The target is a cupin domain from Paludibacterium: MTAFVLHTLPAAGRLQEPDTDHVLATVRASQLLLINLVPGSYAFESHAHSEYLLCLSGTLVLEDDAGGQAAAQVGEMIEIPPGLRHRFAPTSDAVIVTVAQNG

The starting binder is a nanobody of 126 residues: QVQLVESGGGLVQAGGSLRLSCAVSGRIDSNYAIGWFRQAPGKEREFVAGIRWGDGTTYVADSAKGRFTISRDNAKNSVYLQMDSLKPEDTALYYCAAGRYFRAFRLGDEGRFKYWGQGTQVTVSS

The predicted pose of the binder on its target:
């Protein structure tokens, strides 16, 4: 049976195991990920592609390795430029969506 | 089933460099990460650096930032940890490990790494 599917992402996101990748969709070489991001200590990360992190609940806070910070509230999106070394700030507590290369 | 074999450890003077190698055998899913961990005597094992197999995304702990570089060679199925500006505090048994990658790489979450090598010793003298 084929039908429209509604995703209630803030609620569904809160039910996911913290800091794991819940795959909402696979589109060719990419995956749409839903993440229950909780306060904690995170490694710095760097990658060659842009990344876009959409905040659906709570507050998403990123920091770079030079003292820069960005925060997103519900409905806002943070773009991480290629090569920028960044991490989730310890205070981040959010349901977020991002796109990752299909594994 | 994945097997990991570390090499390249040794004795080096402070300020020196070493390159650790992790030979990976078996099938590696592109959504796996290969990471380096270390354990000094009397201390808990800690994450040093990692790389996602599929897209080469790198991760680094604060203690290694600016000094250690992780890379991979797909032709040799190997991962390297280049360690520069070594300090006596870097003395430890260094382990290569493999596990499923997650976008939110939480420090202290070693349980996500399923496969572990036997370790290679790095000793940095003053």

The site centres on the target's stretch from Ser41 to His47, whose backbone pairs with the binder's CDR2, neighbouring framework and CDR3. Beside it lie a loop from target Pro18 to Asp21 and a pocket where target Glu45 and Glu51 meet Ile35, His86 and Phe88. The target's tail, Gln101 to Gly103, lies near CDR1 and CDR2.

All structures and binding outcomes here are computed predictions, and none comes from an experiment. Numbering runs sequentially along each chain, with no antibody scheme, and residues belong to the binder unless assigned to the target. Each candidate is compared with the baseline, the best design so far.

Do R52K and D55N together strengthen the binder's hold on the target? No, predicted binding gets much weaker. In the baseline's CDR2, Arg52 hydrogen-bonds to the backbone of target Gln101, while Asp55 grazes target His49. A shorter lysine might miss that bond, but the candidate cannot be placed reliably, and neither replacement can be singled out.

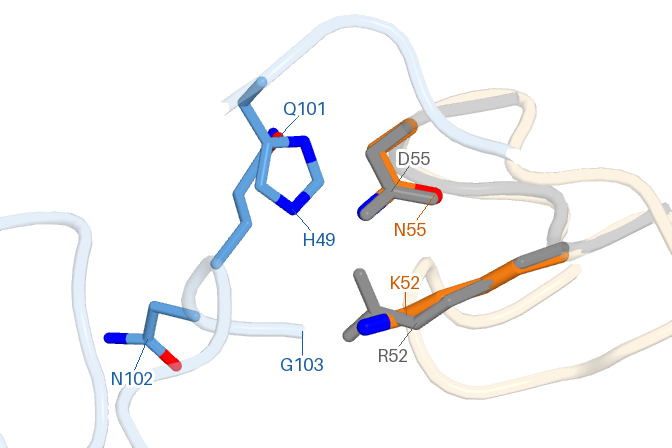
R52K and D55N laid onto the baseline's pose, with old side chains gray, new ones orange, and target His49 and Gln101 to Gly103 blue. These views use one predicted model apiece and draw its polar contacts as dashes; the discussion ignores those that don't recur across predictions.

Is T58I likely to hurt the interaction? Yes, it is predicted to hurt badly. Thr58 in CDR2 pairs backbone to backbone with target Ser46. Isoleucine could in principle do the same, and no dependable pose emerges for it, so the contacts leave this loss unexplained.

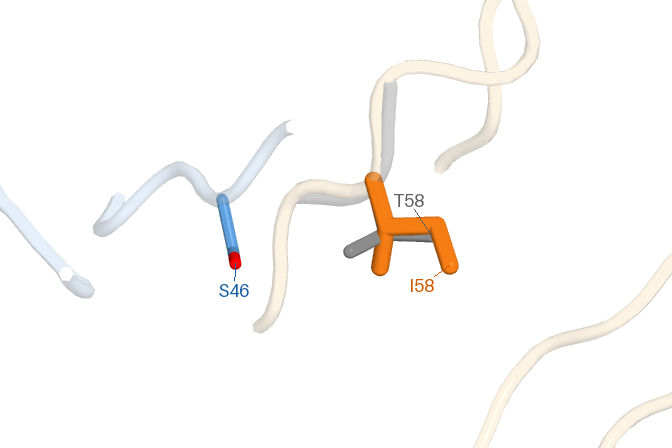
T58I laid onto the baseline's pose beside target Ser46.

Does the candidate with S30Y and A104P bind less or more avidly than the baseline? Less avidly, by prediction. In CDR1, Ser30 only brushes the target's tail, whereas Tyr30 lies along it and bonds to the backbone of target Gln101. In CDR3, Ala104 nestles against target Asp19, Tyr42 and Phe88, and proline trades target Phe88 for Ile35 and Leu37. Neighbouring Arg103 also loses target His86 and Phe88, so a disturbed pocket may outweigh the new tail contacts.

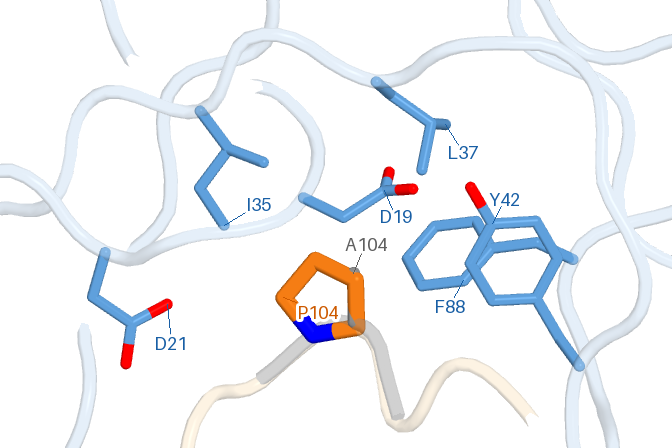
A104P among target Asp19, Ile35, Leu37, Tyr42 and Phe88.

Does A104G strengthen the hold? No, modelled binding gets far weaker, and the pose becomes uncertain. Glycine removes the methyl group from a residue seated against target Asp19, Tyr42 and Phe88. It also frees the backbone, which may let CDR3 stray from its binding shape.

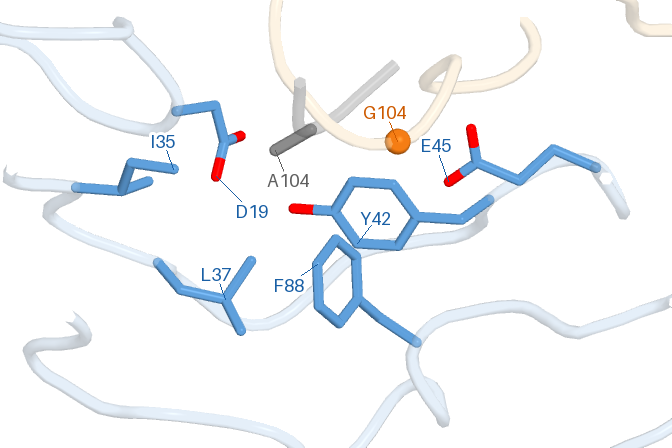
A104G with nearby target residues including Asp19, Tyr42 and Phe88.

Are Y59Q and F102H likely to hurt the interaction? No, they are expected to help, and both enter the baseline. Tyr59 in CDR2 rests against target Glu45, and glutamine keeps that contact while adding a hydrogen bond. In CDR3, His102 lies against target Thr20 and Asp21 as phenylalanine does, and also bonds to the latter's backbone. Elsewhere, Arg103 gains packing with target Glu45 and Arg112 a bond to target Thr20, while Arg106 loses its bond to target Tyr42. Hydrogen-bond donors plausibly suit this acidic surface, though the credit cannot be divided.

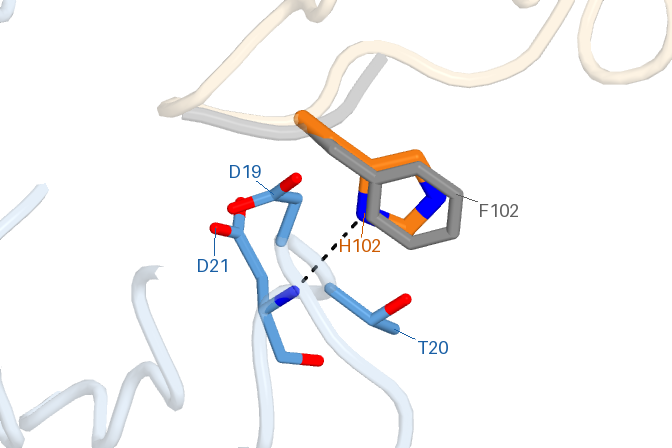
F102H beside target Asp19, Thr20 and Asp21.

Does the R103K candidate bind less or more avidly? More avidly, the prediction says, and it becomes the baseline. Lysine keeps the contacts arginine makes from CDR3: salt bridges to target Glu45 and Glu51, hydrogen bonds with target His86 and Asp21, and packing that includes target Ile35 and Phe88. Tyr101 now also leans on target Glu45. The smaller charged tip may fit the pocket more comfortably, although its unchanged contacts cannot establish that.

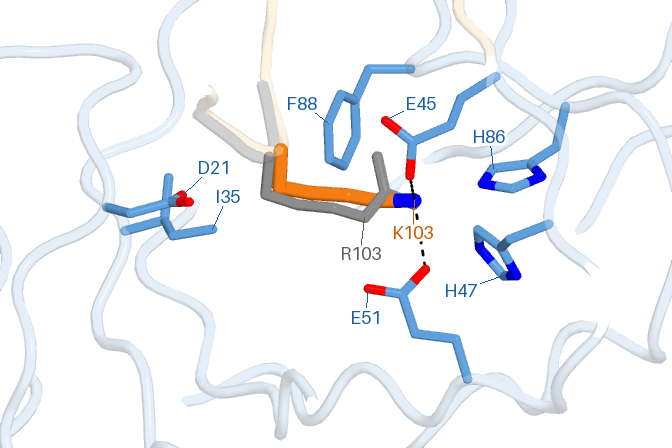
R103K among target Asp21, Ile35, Glu45, Glu51, His86 and Phe88.

Do T58V and F105I tighten the binder's grip? No, computed binding falls sharply. Both positions keep their backbone hydrogen bonds, 58 with target Ser46 and 105, in CDR3, with target Ala43, so these contacts do not explain the fall. The threonine hydroxyl or the phenylalanine ring may help shape the binder itself.

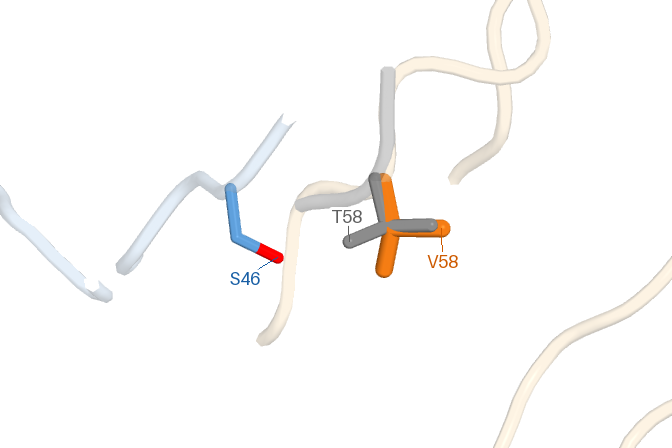
T58V next to target Ser46.

Is L107Q likely to hurt the interaction? Yes, the predicted harm is large. Leu107 in CDR3 pairs with the backbone of target Ser41 and covers target Ser41 to Ala43. Glutamine keeps the pairing and adds hydrogen bonds to target Ser41 and the Tyr42 backbone, but packing against that serine disappears, as does the bond from Arg112 to target Thr20. The new bonds may not repay the cost of stripping water from an amide.

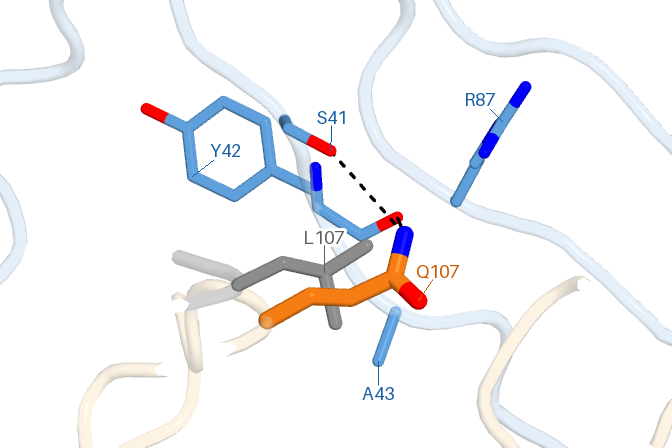
L107Q with target Ser41, Tyr42, Ala43 and Arg87.

Does the candidate with G54R and A104P bind less or more avidly? Far less avidly in the prediction, with no trustworthy pose. Gly54 in CDR2 only skims target Gly103, and arginine adds bulk while restricting the backbone. Proline may again upset the fit of position 104 against target Asp19, Tyr42 and Phe88, but its effect is not isolated.

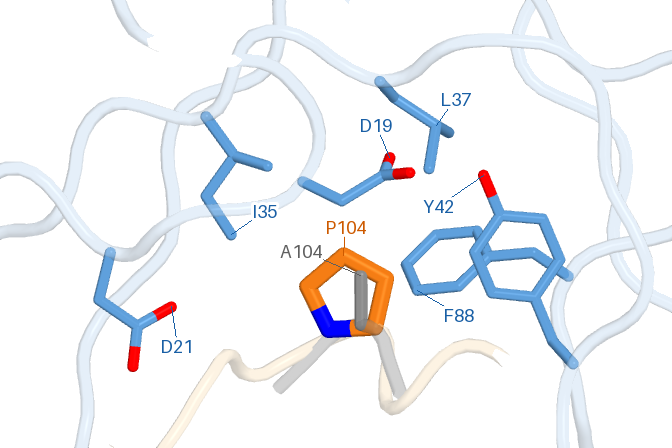
A104P shown with target Asp19, Asp21, Ile35, Leu37, Tyr42 and Phe88.

Do R106T and L107I strengthen the hold? No, predicted binding gets much weaker, and the binder's placement is unclear. Arg106 in CDR3 forms a salt bridge with target Asp19, bonds to the backbone of target Pro39 and lies against target Tyr42. Threonine has neither its charge nor its reach. Isoleucine branches closer to the backbone than leucine and may also sit poorly on target Ser41 to Ala43.

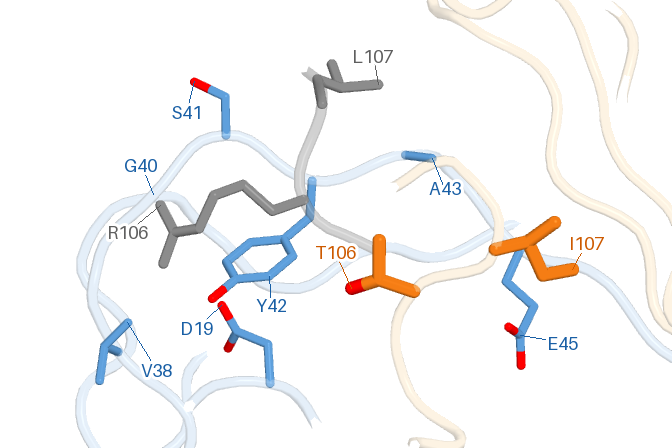
R106T and L107I laid onto the baseline's pose near target Asp19, Ser41, Tyr42 and Ala43.

Are D55T and Y101N likely to hurt the interaction? Yes, they are expected to hurt severely, and no reliable pose results. Asp55 makes only glancing contact with target His49 and the tail, but Tyr101 in CDR3 both hydrogen-bonds to target Glu45 and presses against it. Asparagine may be too short for that job, although either replacement could be responsible.

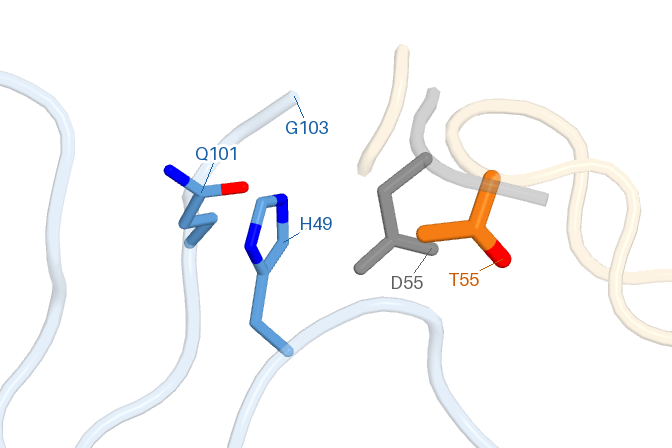
D55T near target His49, Gln101 and Gly103.

Does the candidate with S30Y and R100E bind less or more avidly? More avidly, as modelled, and both replacements are carried forward. Ser30 scarcely reaches target Asn102, while the broad tyrosine ring spreads across target Gln101 to Gly103. Position 100 in CDR3 has no lasting target contact with either side chain. Added packing is the visible explanation, but the charge reversal could contribute indirectly.

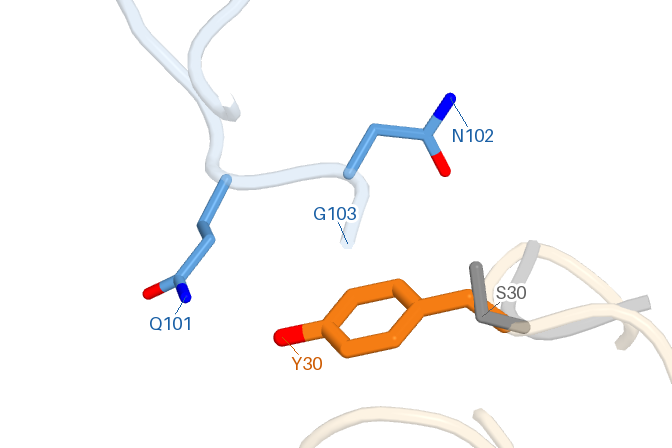
S30Y beside target Gln101, Asn102 and Gly103.

Do Y101T and R106K improve the grip? No, computed binding gets far weaker. Thr101 gives up tyrosine's hold on target Glu45 and merely brushes target Asp21. Lys106 keeps the salt bridge to target Asp19 and the bond to target Pro39, but lacks the bond to target Tyr42 that arginine makes in this baseline. Among other losses, Arg52 releases target Gln101 and Lys103 stops packing against target Glu45. Thinner support around that glutamate is a plausible cause.

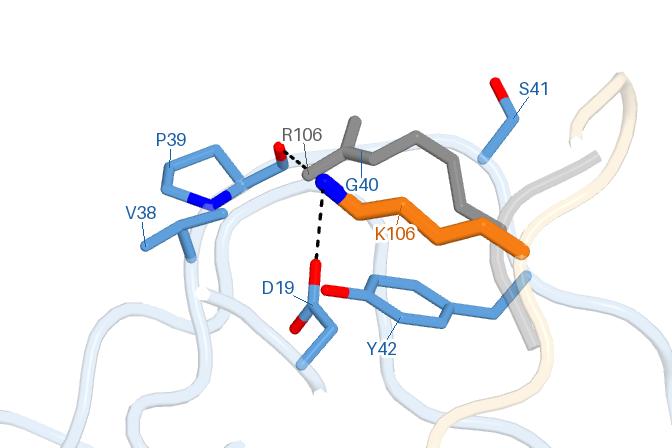
R106K with target Asp19 and Val38 to Tyr42.

Is Y30D likely to hurt the interaction? Yes, it is predicted to hurt. Aspartate stays against target Gly103 but loses target Gln101 and Asn102. Because this replacement comes alone, it supports the idea that tyrosine's wider coverage of the tail is useful.

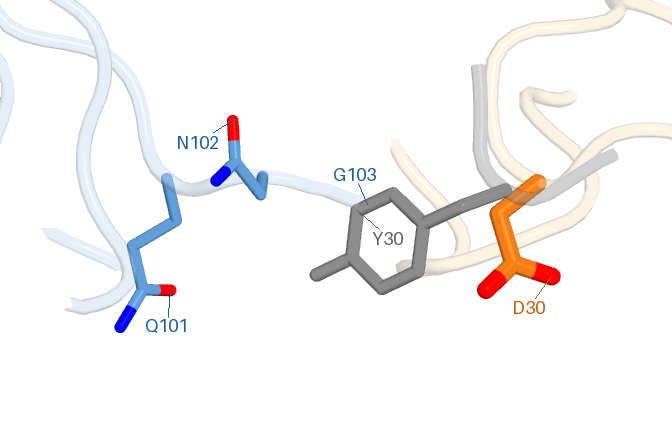
Y30D alongside target Gln101 to Gly103.

Does the Q59T candidate bind less or more avidly? Much less avidly, by prediction. Threonine settles against target Ala43 and loses both the hydrogen bond and the packing with target Glu45. New bonds from Thr58 to target Ser46 and from Lys65 to the backbone of target Asp65 do not compensate. Reach seems to matter, since tyrosine and glutamine both touch the glutamate.

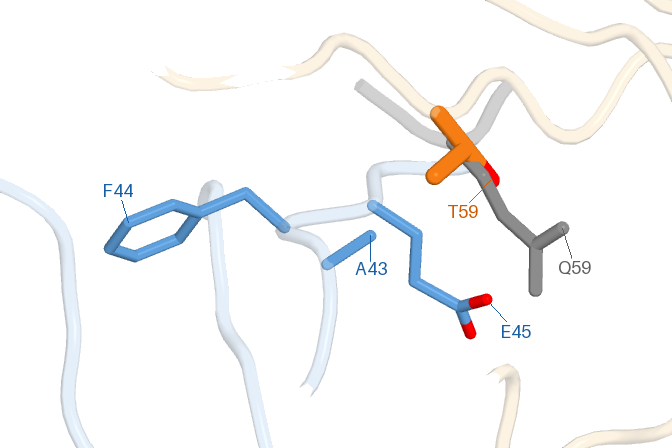
Q59T beside target Ala43, Phe44 and Glu45.

Does D55Q strengthen the hold? No, modelled binding drops steeply. Where aspartate hardly meets target His49, glutamine hydrogen-bonds to it and also rests against target Gln101. However, Tyr30 loses its packing with that same target glutamine, and Arg52 loses its bond there. The longer side chain may displace more valuable contacts, and the lost negative charge could matter too.

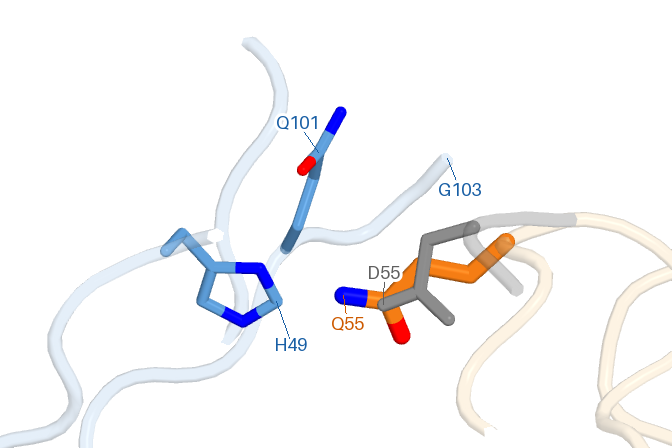
D55Q with target His49, Gln101 and Gly103.

Are T58G and Y101D likely to hurt the interaction? Yes, the expected damage is large. Gly58 loses the backbone bond to target Ser46, and Val60 loses its own to target Phe44, suggesting that glycine loosens the strand pairing. Asp101 leaves target Glu45 and only grazes target Asp21, perhaps repelled by these acids. Arg52 switches from target Gln101 to a salt bridge with target Glu45, without rescuing the candidate.

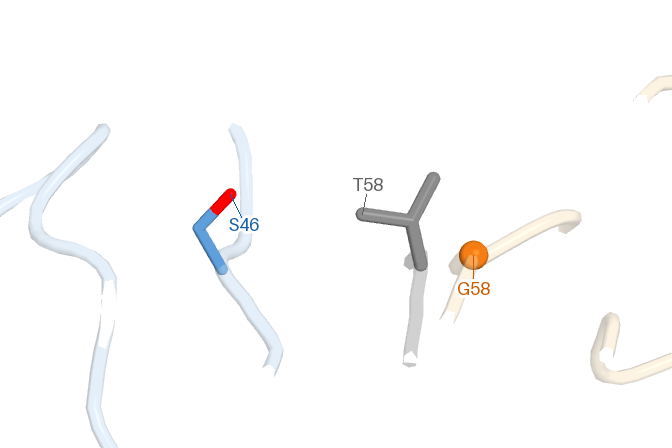
T58G beside target Ser46.

The best design overall carries S30Y, Y59Q, R100E, F102H and R103K, and is predicted to bind far better than the start, with a confidently modelled interface: QVQLVESGGGLVQAGGSLRLSCAVSGRIDYNYAIGWFRQAPGKEREFVAGIRWGDGTTQVADSAKGRFTISRDNAKNSVYLQMDSLKPEDTALYYCAAGEYHKAFRLGDEGRFKYWGQGTQVTVSS

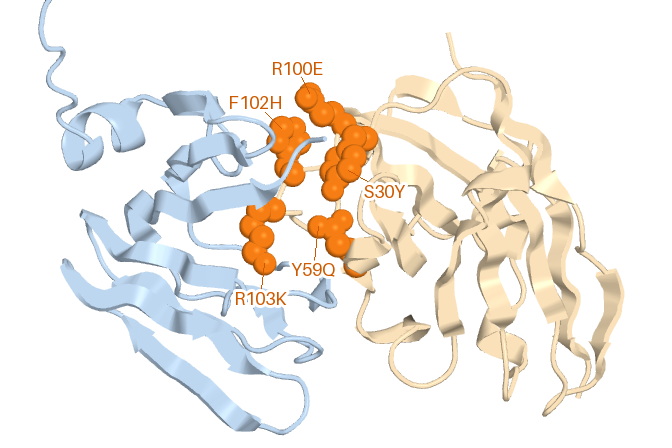
The final complex, with the target pale blue, the binder pale orange and side chains that differ from the start as orange spheres.

The predictions favor a binder that preserves backbone pairing from Thr58, Val60, Phe105 and Leu107 to target Ser46, Phe44, Ala43 and Ser41, respectively. Around target Glu45 they favor long hydrogen-bond donors, Gln59 and Tyr101, with lysine preferred to arginine at 103 in the acidic pocket. Small Ala104 and nonpolar Leu107 suit the surface around target Tyr42, and broad Tyr30 suits the tail. The favored design also holds the target's Asp19 loop through His102, Arg106 and Arg112, target Gln101 through Arg52, and target Arg87 through Asp62. His102 and Glu100 are supported only as members of pairs.

The predictions argue against glycine at 104, glutamine at 55 or 107, isoleucine at 58, threonine at 59 and aspartate at 30. Paired replacements also cast doubt on proline at 104 and on shortening Arg52, Tyr101 or Arg106. Extra hydrogen bonds appear worthwhile on this target when the surrounding packing stays intact.